Biochemist: The target is a response regulatory domain-containing protein from Gammaproteobacteria.

Target sequence: MTAYREVPWRLVFVSAVERKKFNVLIADDNQSDVFIITRGLAQFDAQCNVFDVQDGESLLTALGIDPVSGRPIAPQPIIPRPDLILIDLFMPKLYGLQALKMIKRDRRYQRTPCLLMSHSLSEHDRRQAGVIGACGILHKTDNPSNFRAAIRDLETVLSGGAKPRQTEPGDSRILR

Starting minibinder: NYEEVIKEGADEETVELIREKLKEKGKDEFSLKELIEILKEIIEELRKRGEKQKKISDNIVEE

Modelled complex:
């Protein structure tokens, strides 16, 4: 087999902390949503690594699950077992509820917390998410500006504090 | 080499703490702001547990 070249996932943020790290996998084809969520996670002390996939087949493949059979795939690089998975309900190639079903049938991820992400929440989808084993639903705002505004507010508190401090050479806390 | 930076997957303590914190809220729907606050609480709790574990390790003496 030719040497493996590319994986179906991206590592979009890496914590510089030497301690135990918190791995988050985001499955969403909307780059703006991924960016907003990643920025929010990064602002809280950077003990998180964030991975991203953009469709349901890539989600399952990144976890080492065959999207057709639900069985483990042949050895290939997979992401480290996530601490939390955020799954967009509507993704290309495989719907989030279907992907969630296959994840929850895999013994490696039965206990892994999964949240479905949605702009609108039908009672059917809410019930199905619970039956399948989602820990809940992350409500996407009807207005993406509200996400961005919330992140900017957090960034202002964390980065600026409105009080400049003496800049020191070698300070690992980099720019705003 | 990013793969070498990220060598460890989730452990059961972290996974269960996330599940517990989400259940504590008594609801199944969360805003992004709420999720971020919950994750912040979890990160702080894990930090506290790490400090307690280190103190126990540093103070291990035959008793």
């Amino acid at each position: 087999m030719t040497a493996y070249r590319e994986v179906p996932w991206r590592l979009v943020f890496v914590s510089a902390v030497e301690r135990k790290k918190f791995n988050v996998l985001i499955a969403d084809d909307n780059q703006s949503d991924v960016f907003i969520i990643t920025r929010g996670l990064a602002q809280f002390d950077a003990q998180c690594n964030v991975f991203d996939v953009q469709d349901g087949e890539s989600l399952l493949t990144a976890l080492g699950i065959d999207p057709v059979s639900g069985r483990p795939i042949a050895p290939q690089p997979i992401i480290p077992r996530p601490d939390l998975i955020l799954i967009d309900l509507f993704m290309p190639k495989l719907y989030g509820l279907q992907a969630l079903k296959m994840i929850k049938r895999d013994r490696r991820y039965q206990r892994t917390p999964c949240l479905l992400m949605s702009h609108s929440l039908s009672e059917h989808d809410r019930r199905q998410a619970g039956v399948i084993g989602a820990c809940g639903i992350l409500h996407k705002t009807d207005n993406p500006s509200n996400f961005r505004a919330a992140i900017r507010d957090l960034e202002t508190v964390l980065s600026g504090g409105a009080k400049p401090r003496q800049t020191e050479p070698g300070d690992s806390r980099i720019l705003r | 080499n990013y793969e070498e930076v990220i060598k460890e997957g989730a452990d059961e303590e972290t996974v269960e703490l996330i599940r517990e914190k989400l259940k504590e809220k008594g609801k199944d729907e969360f805003s992004l702001k709420e999720l971020i606050e919950i994750l912040k609480e979890i990160i702080e709790e894990l930090r506290k547990r790490g400090e307690k574990q280190k103190k126990i390790s540093d103070n291990i003496v035959e008793e």

Structural biologist: All the structures and binding changes here are computed, not measured.

Biochemist: The first variant is V15→A, L22→S and F30→W. In binder helix 1, V15 touches target R111 and P113, and L22 touches target C135. Loop residue F30 makes backbone hydrogen bonds with target I137 and H139. Do these mutations gain affinity?

Structural biologist: No, predicted affinity drops sharply, with no reliable pose. Shrinking two hydrophobic contacts could be responsible, as could crowding by tryptophan.

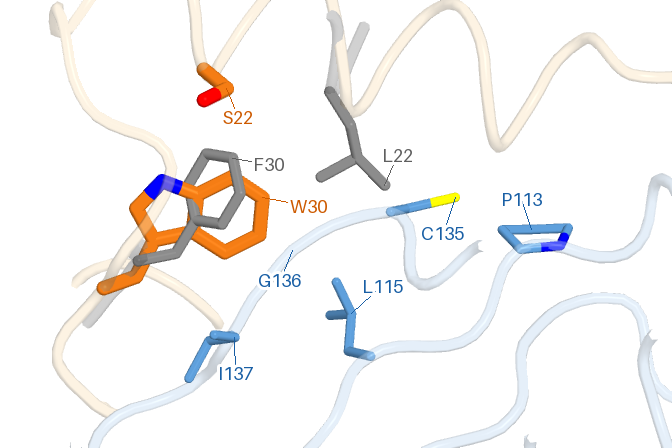
F30→W and L22→S near target P113, L115, C135 and I137, with old side chains gray, new ones orange and target residues blue. Each close-up shows one of several predicted models, with close polar atoms joined by dashes; the text follows the consensus of the predictions, so the two can differ.

Biochemist: Take D28→Q, S31→A and I36→T. D28 contacts target R126 and I137, S31 grazes target L138 and H139, and helix 2's I36 rests on target G40, F44 and L154. Stronger binder, weaker binder or no change?

Structural biologist: Much weaker, as modelled, and its placement is uncertain. Threonine may be too small and polar for that hydrophobic patch.

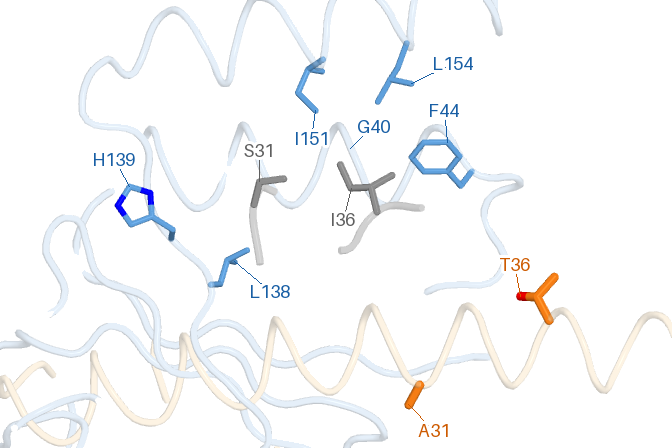
I36→T and S31→A, overlaid on the earlier pose, near target G40, F44, L138 and H139.

Biochemist: Next come E8→D, R19→E and F30→M. E8's backbone bonds to target N23, R19 lies against target R111, P113 and C135, and F30 pairs with the target strand. Would ordering this give me a better binder?

Structural biologist: No, a far worse one by prediction. E19 forms a salt bridge with target R111 and M30 reaches target L115 and L138, but the binder shifts and positions 6 and 8 lose contacts. Fixing the charge mismatch apparently isn't enough.

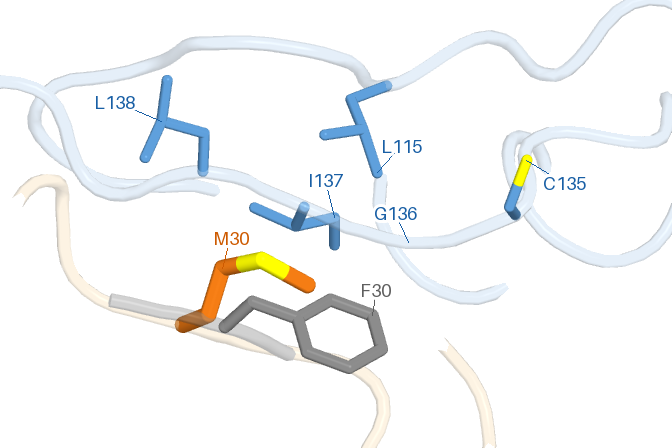
F30→M beside target L115, I137 and L138.

Biochemist: How would binding shift with D11→E, D28→F and I43→K? D11 brushes target K20, R81 and D83, D28 meets target R126 and I137, and I43 touches target Q47.

Structural biologist: It would probably strengthen, making this the best design so far. The pose shifts, and F28 spreads across target R126, A129, G130 and A134 through I137, keeping its backbone bond. E11 and K43 form salt bridges with target R81 and D45. Both surface burial and charge pairing plausibly help.

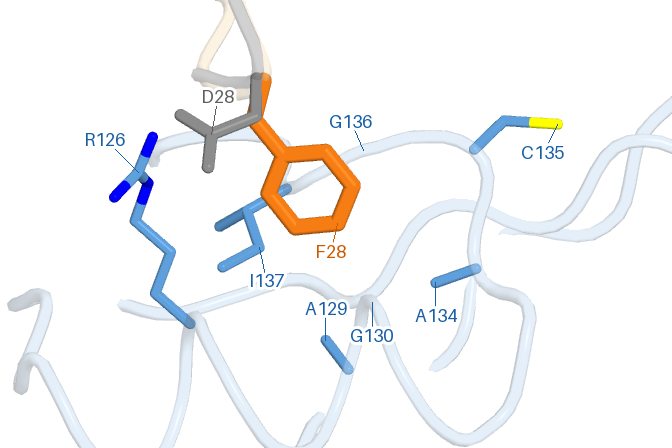
D28→F against target R126, A129, G130 and A134 through I137.

Biochemist: On that design, do E29→D, L35→K and E63→Y raise affinity? E29 pairs with target R126, L35 sits on target L115 and L138, and E63 has no lasting contact.

Structural biologist: No, computed affinity falls steeply, and no convincing pose emerges. Burying lysine among leucines is a likely cause.

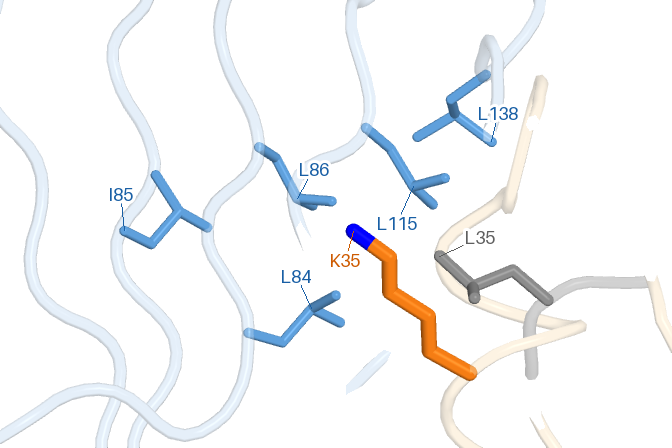
L35→K, overlaid on the earlier pose, near target L84, L86, L115 and L138.

Biochemist: Now sort I6→M, V15→K and G50→A: stronger, weaker or unchanged? I6 skims target S15, V15 touches target R111 and P113, and G50 makes no stable contact.

Structural biologist: Stronger in the prediction, so it becomes the best design so far. M6 settles on target W9, V12 and F13, and K15 lies along target D83, T112 and P113. The longer side chains probably cover more surface, while A50 may steady its helix.

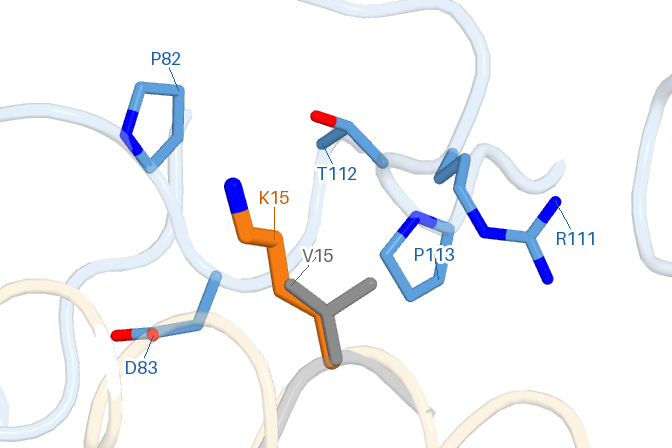
V15→K beside target D83, R111, T112 and P113.

Biochemist: Would ordering M6→G, K7→E and R19→A improve on that? M6 has those new contacts, K7 grazes target A16, and R19 lies on target R111, P113 and C135.

Structural biologist: No, expect a much worse binder. G6 loses its contacts, E7 only brushes target K20, and A19 hardly reaches target C135. Lost packing probably outweighs any relief of charge repulsion.

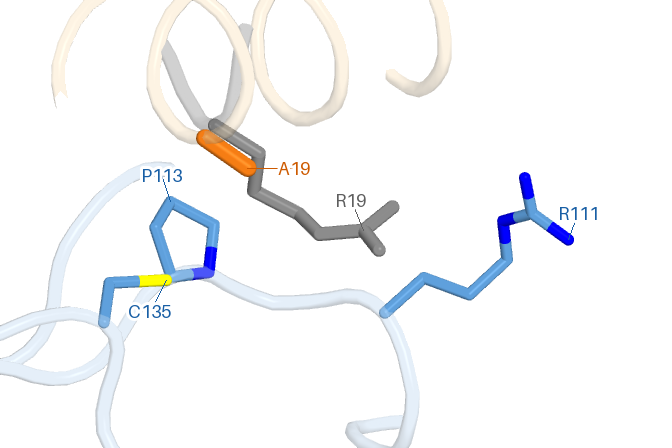
R19→A near target R111, P113 and C135.

Biochemist: How would binding respond to A10→V, I18→V and L32→H? A10 touches target A16 and V17, I18 target F22, D83 and P113, and L32 target I36 and I37.

Structural biologist: It would likely weaken. H32 adds hydrogen bonds to target D33 and H139, but the pose moves, V10 disengages and M6 loses some packing. The polar gains seem not to repay helix 1's losses.

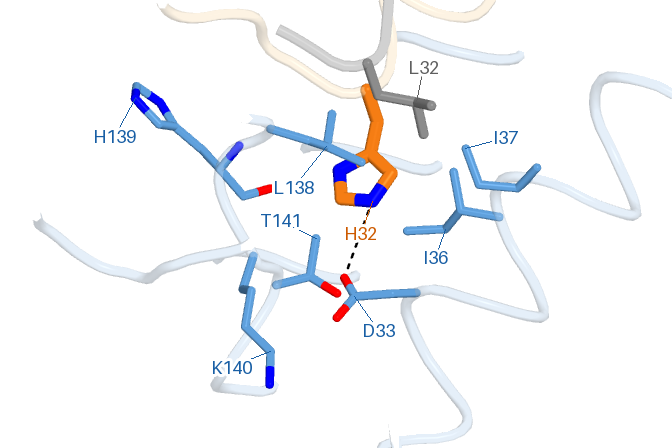
L32→H among target D33, I36, I37 and H139.

Biochemist: Are K15→Q, R19→A and S57→A a gain in affinity? K15 lies along target D83, T112 and P113, R19 covers target R111, P113 and C135, and S57 skims target R10 and L11.

Structural biologist: No, predicted affinity declines. Q15 hydrogen-bonds to target P82 and T112, and A57 packs closer. However, A19 makes little contact and E11 loses its salt bridge, which may explain the decline.

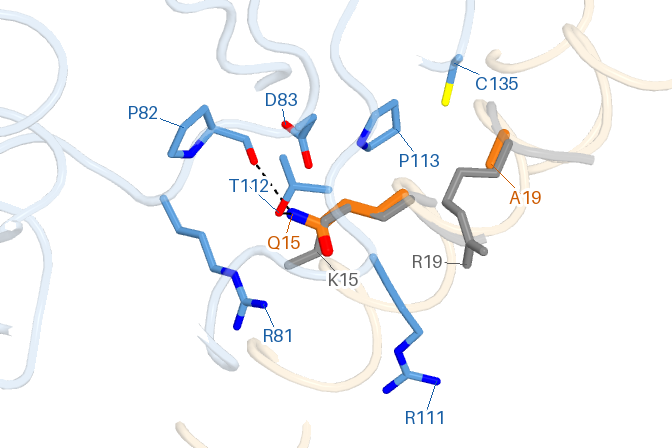
K15→Q and R19→A near target P82, R111, T112 and P113.

Biochemist: Which bin takes R19→Y, F28→Y and E29→L: stronger, weaker or unchanged? R19 adjoins target R111, F28 covers the patch around target G130, and E29 bonds to target R126 and H139.

Structural biologist: Far weaker, as computed. Y28 adds hydrogen bonds to the backbone of target G130 and A134, but L29 gives up both polar links, Y19 leaves target R111, and M6 and A10 lose packing. Those losses probably dominate.

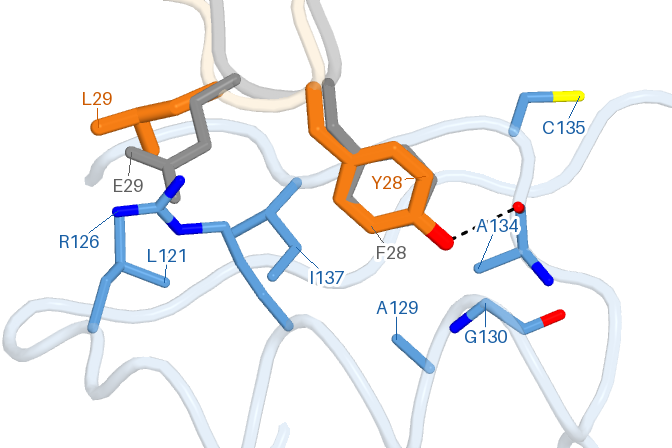
F28→Y and E29→L near target L121, R126, G130 and A134.

Biochemist: Would I get a better binder by ordering A10→L, I60→E and V61→I? A10 touches target A16 and V17, I60 grazes target R10, and V61 has no regular partner.

Structural biologist: Yes, a better one by prediction, and now the best design so far. L10 extends to target K20, E60 forms a salt bridge with target R10, and I61 stays free. Added reach and charge pairing are the likely benefits.

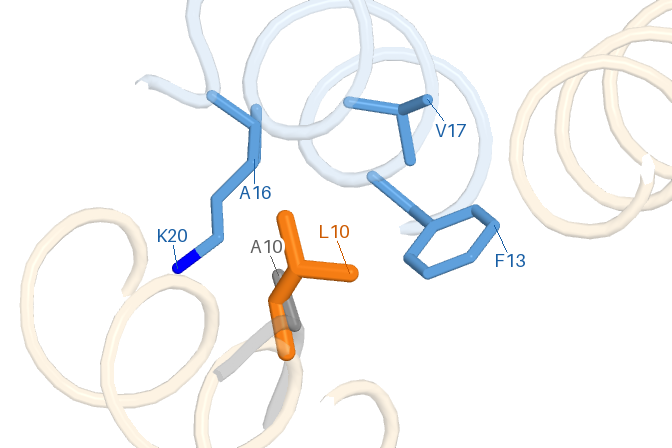
A10→L near target A16, V17 and K20.

Biochemist: From there, how would binding shift with E11→F, E29→F and E60→Q? These glutamates pair with target R81, R126 and R10, respectively.

Structural biologist: It would likely weaken. The phenylalanines still lie against their arginines, but Q60 lets go. Packing seems a poor substitute for those salt bridges.

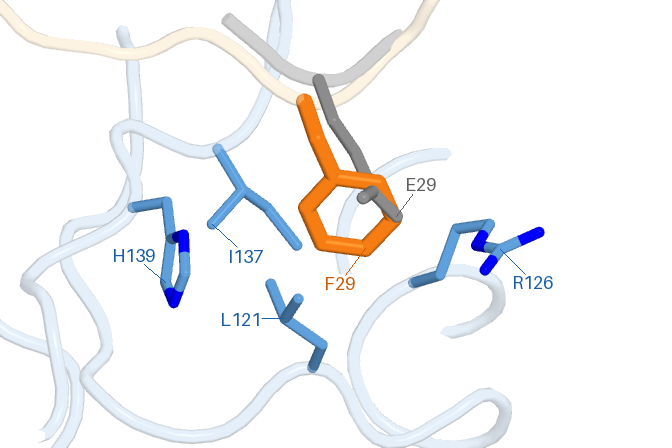
E29→F near target L121, R126 and I137.

Biochemist: Do E3→D, L39→D and I56→L improve affinity? E3 pairs with target R19, L39 rests on target F44 and L84, and I56 touches target R10.

Structural biologist: No, modelled affinity plunges, leaving no dependable pose. I suspect the aspartate at 39, since burying a charge on hydrophobic surface is costly.

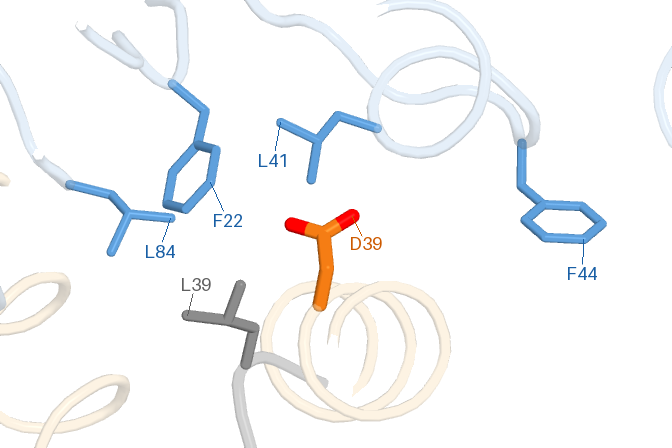
L39→D near target F22, L41, F44 and L84.

Biochemist: Sort L10→F, F28→Y and Q53→I as stronger, weaker or unchanged. L10 touches target A16, V17 and K20, F28 covers the patch around target G130, and Q53 hydrogen-bonds to target R10.

Structural biologist: Weaker, in the prediction. F10 trades target A16 for F13, I53 keeps packing but loses the hydrogen bond, and E11's salt bridge breaks. Y28 again bonds to the target backbone, apparently without making up the difference.

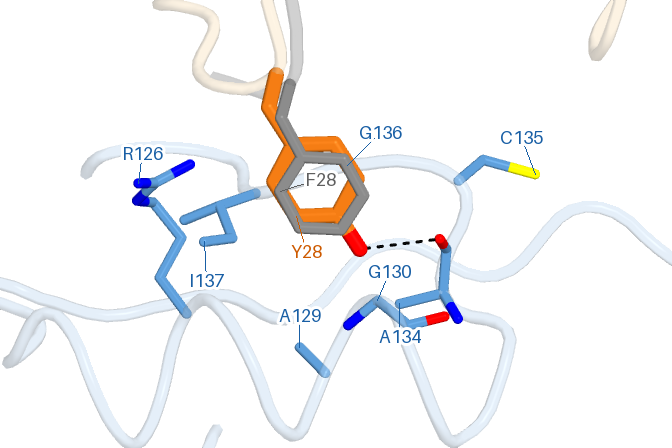
F28→Y beside target R126, G130, A134 and I137.

Biochemist: Would ordering F30→M, I36→K and Q53→M get me a better binder? F30 pairs with the target strand, I36 sits on target G40, L41 and F44, and Q53 meets target R10 and F13.

Structural biologist: No, one predicted to be much worse. M30 again reaches target L115 and L138, and M53 adds target W9 but loses its hydrogen bond. K36 puts charge beside target L41 and F44, perhaps explaining why K43 loses its salt bridge.

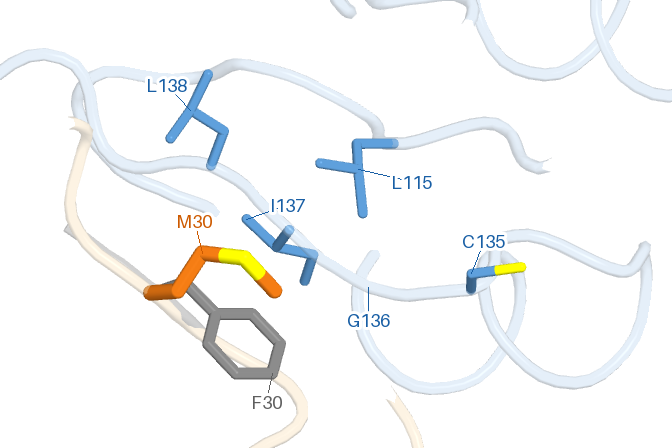
F30→M near target L115, I137 and L138.

Biochemist: What would Y2→F, E16→K and L35→A do to binding? Y2 brushes target V12, E16 pairs with target R111, and L35 contacts target L84, L115 and L138.

Structural biologist: It would likely weaken. F2 gains packing on target W9 and V12, but K16 loses the salt bridge and A35 scarcely reaches target L138, probably leaving a hollow.

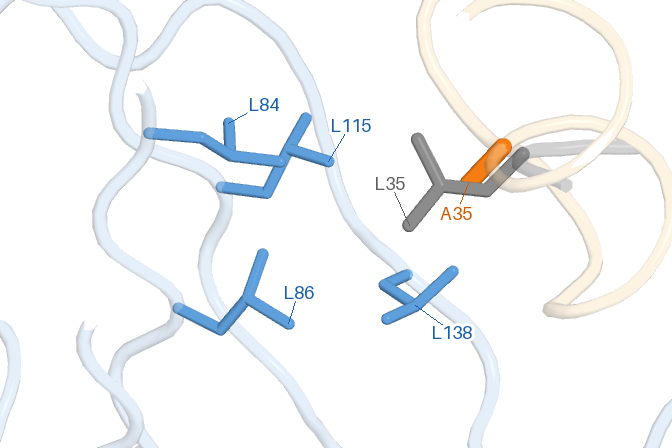
L35→A near target L84, L115 and L138.

Biochemist: Which design comes out best overall?

Structural biologist: The one carrying I6→M, A10→L, D11→E, V15→K, D28→F, I43→K, G50→A, I60→E and V61→I. It has a confidently modelled interface and is predicted to bind far better than the start.

Final sequence: NYEEVMKEGLEEETKELIREKLKEKGKFEFSLKELIEILKEIKEELRKRAEKQKKISDNEIEE

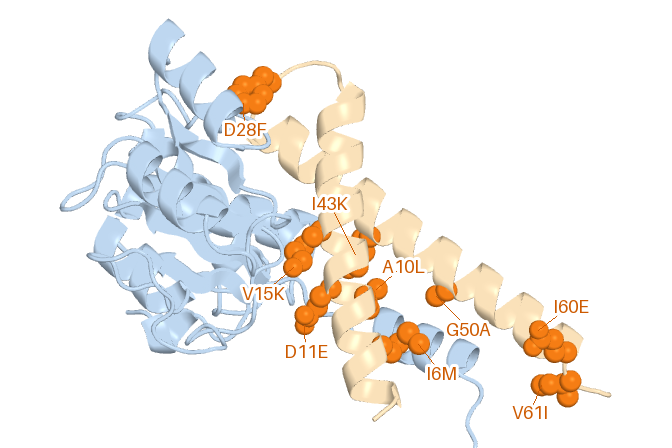
The whole final complex, with the target pale blue, the binder pale orange and side chains differing from the start as orange spheres.

Biochemist: What does this target want from a binder?

Structural biologist: The mutations came in groups, so individual roles are inferred. The predictions favor a hydrophobic face at binder L32, L35, I36 and L39, against target I37, F44, L84, L115 and L138. They favor phenylalanine at 28 and 30, where the binder's backbone pairs with target I137 and H139. In helix 1, M6 and L10 cover the target's W9 to K20 stretch, while the long chains of K15 and R19 lie over target P113.

Around those, they favor glutamates at binder 11, 16, 29 and 60 facing target arginines, and lysine at 43 facing target D45. They disfavor charged or small residues on the hydrophobic face, and trading packing or salt bridges for extra hydrogen bonds. Every variant replacing binder R19 or F30 is predicted to bind worse, even though R19 sits beside a like charge.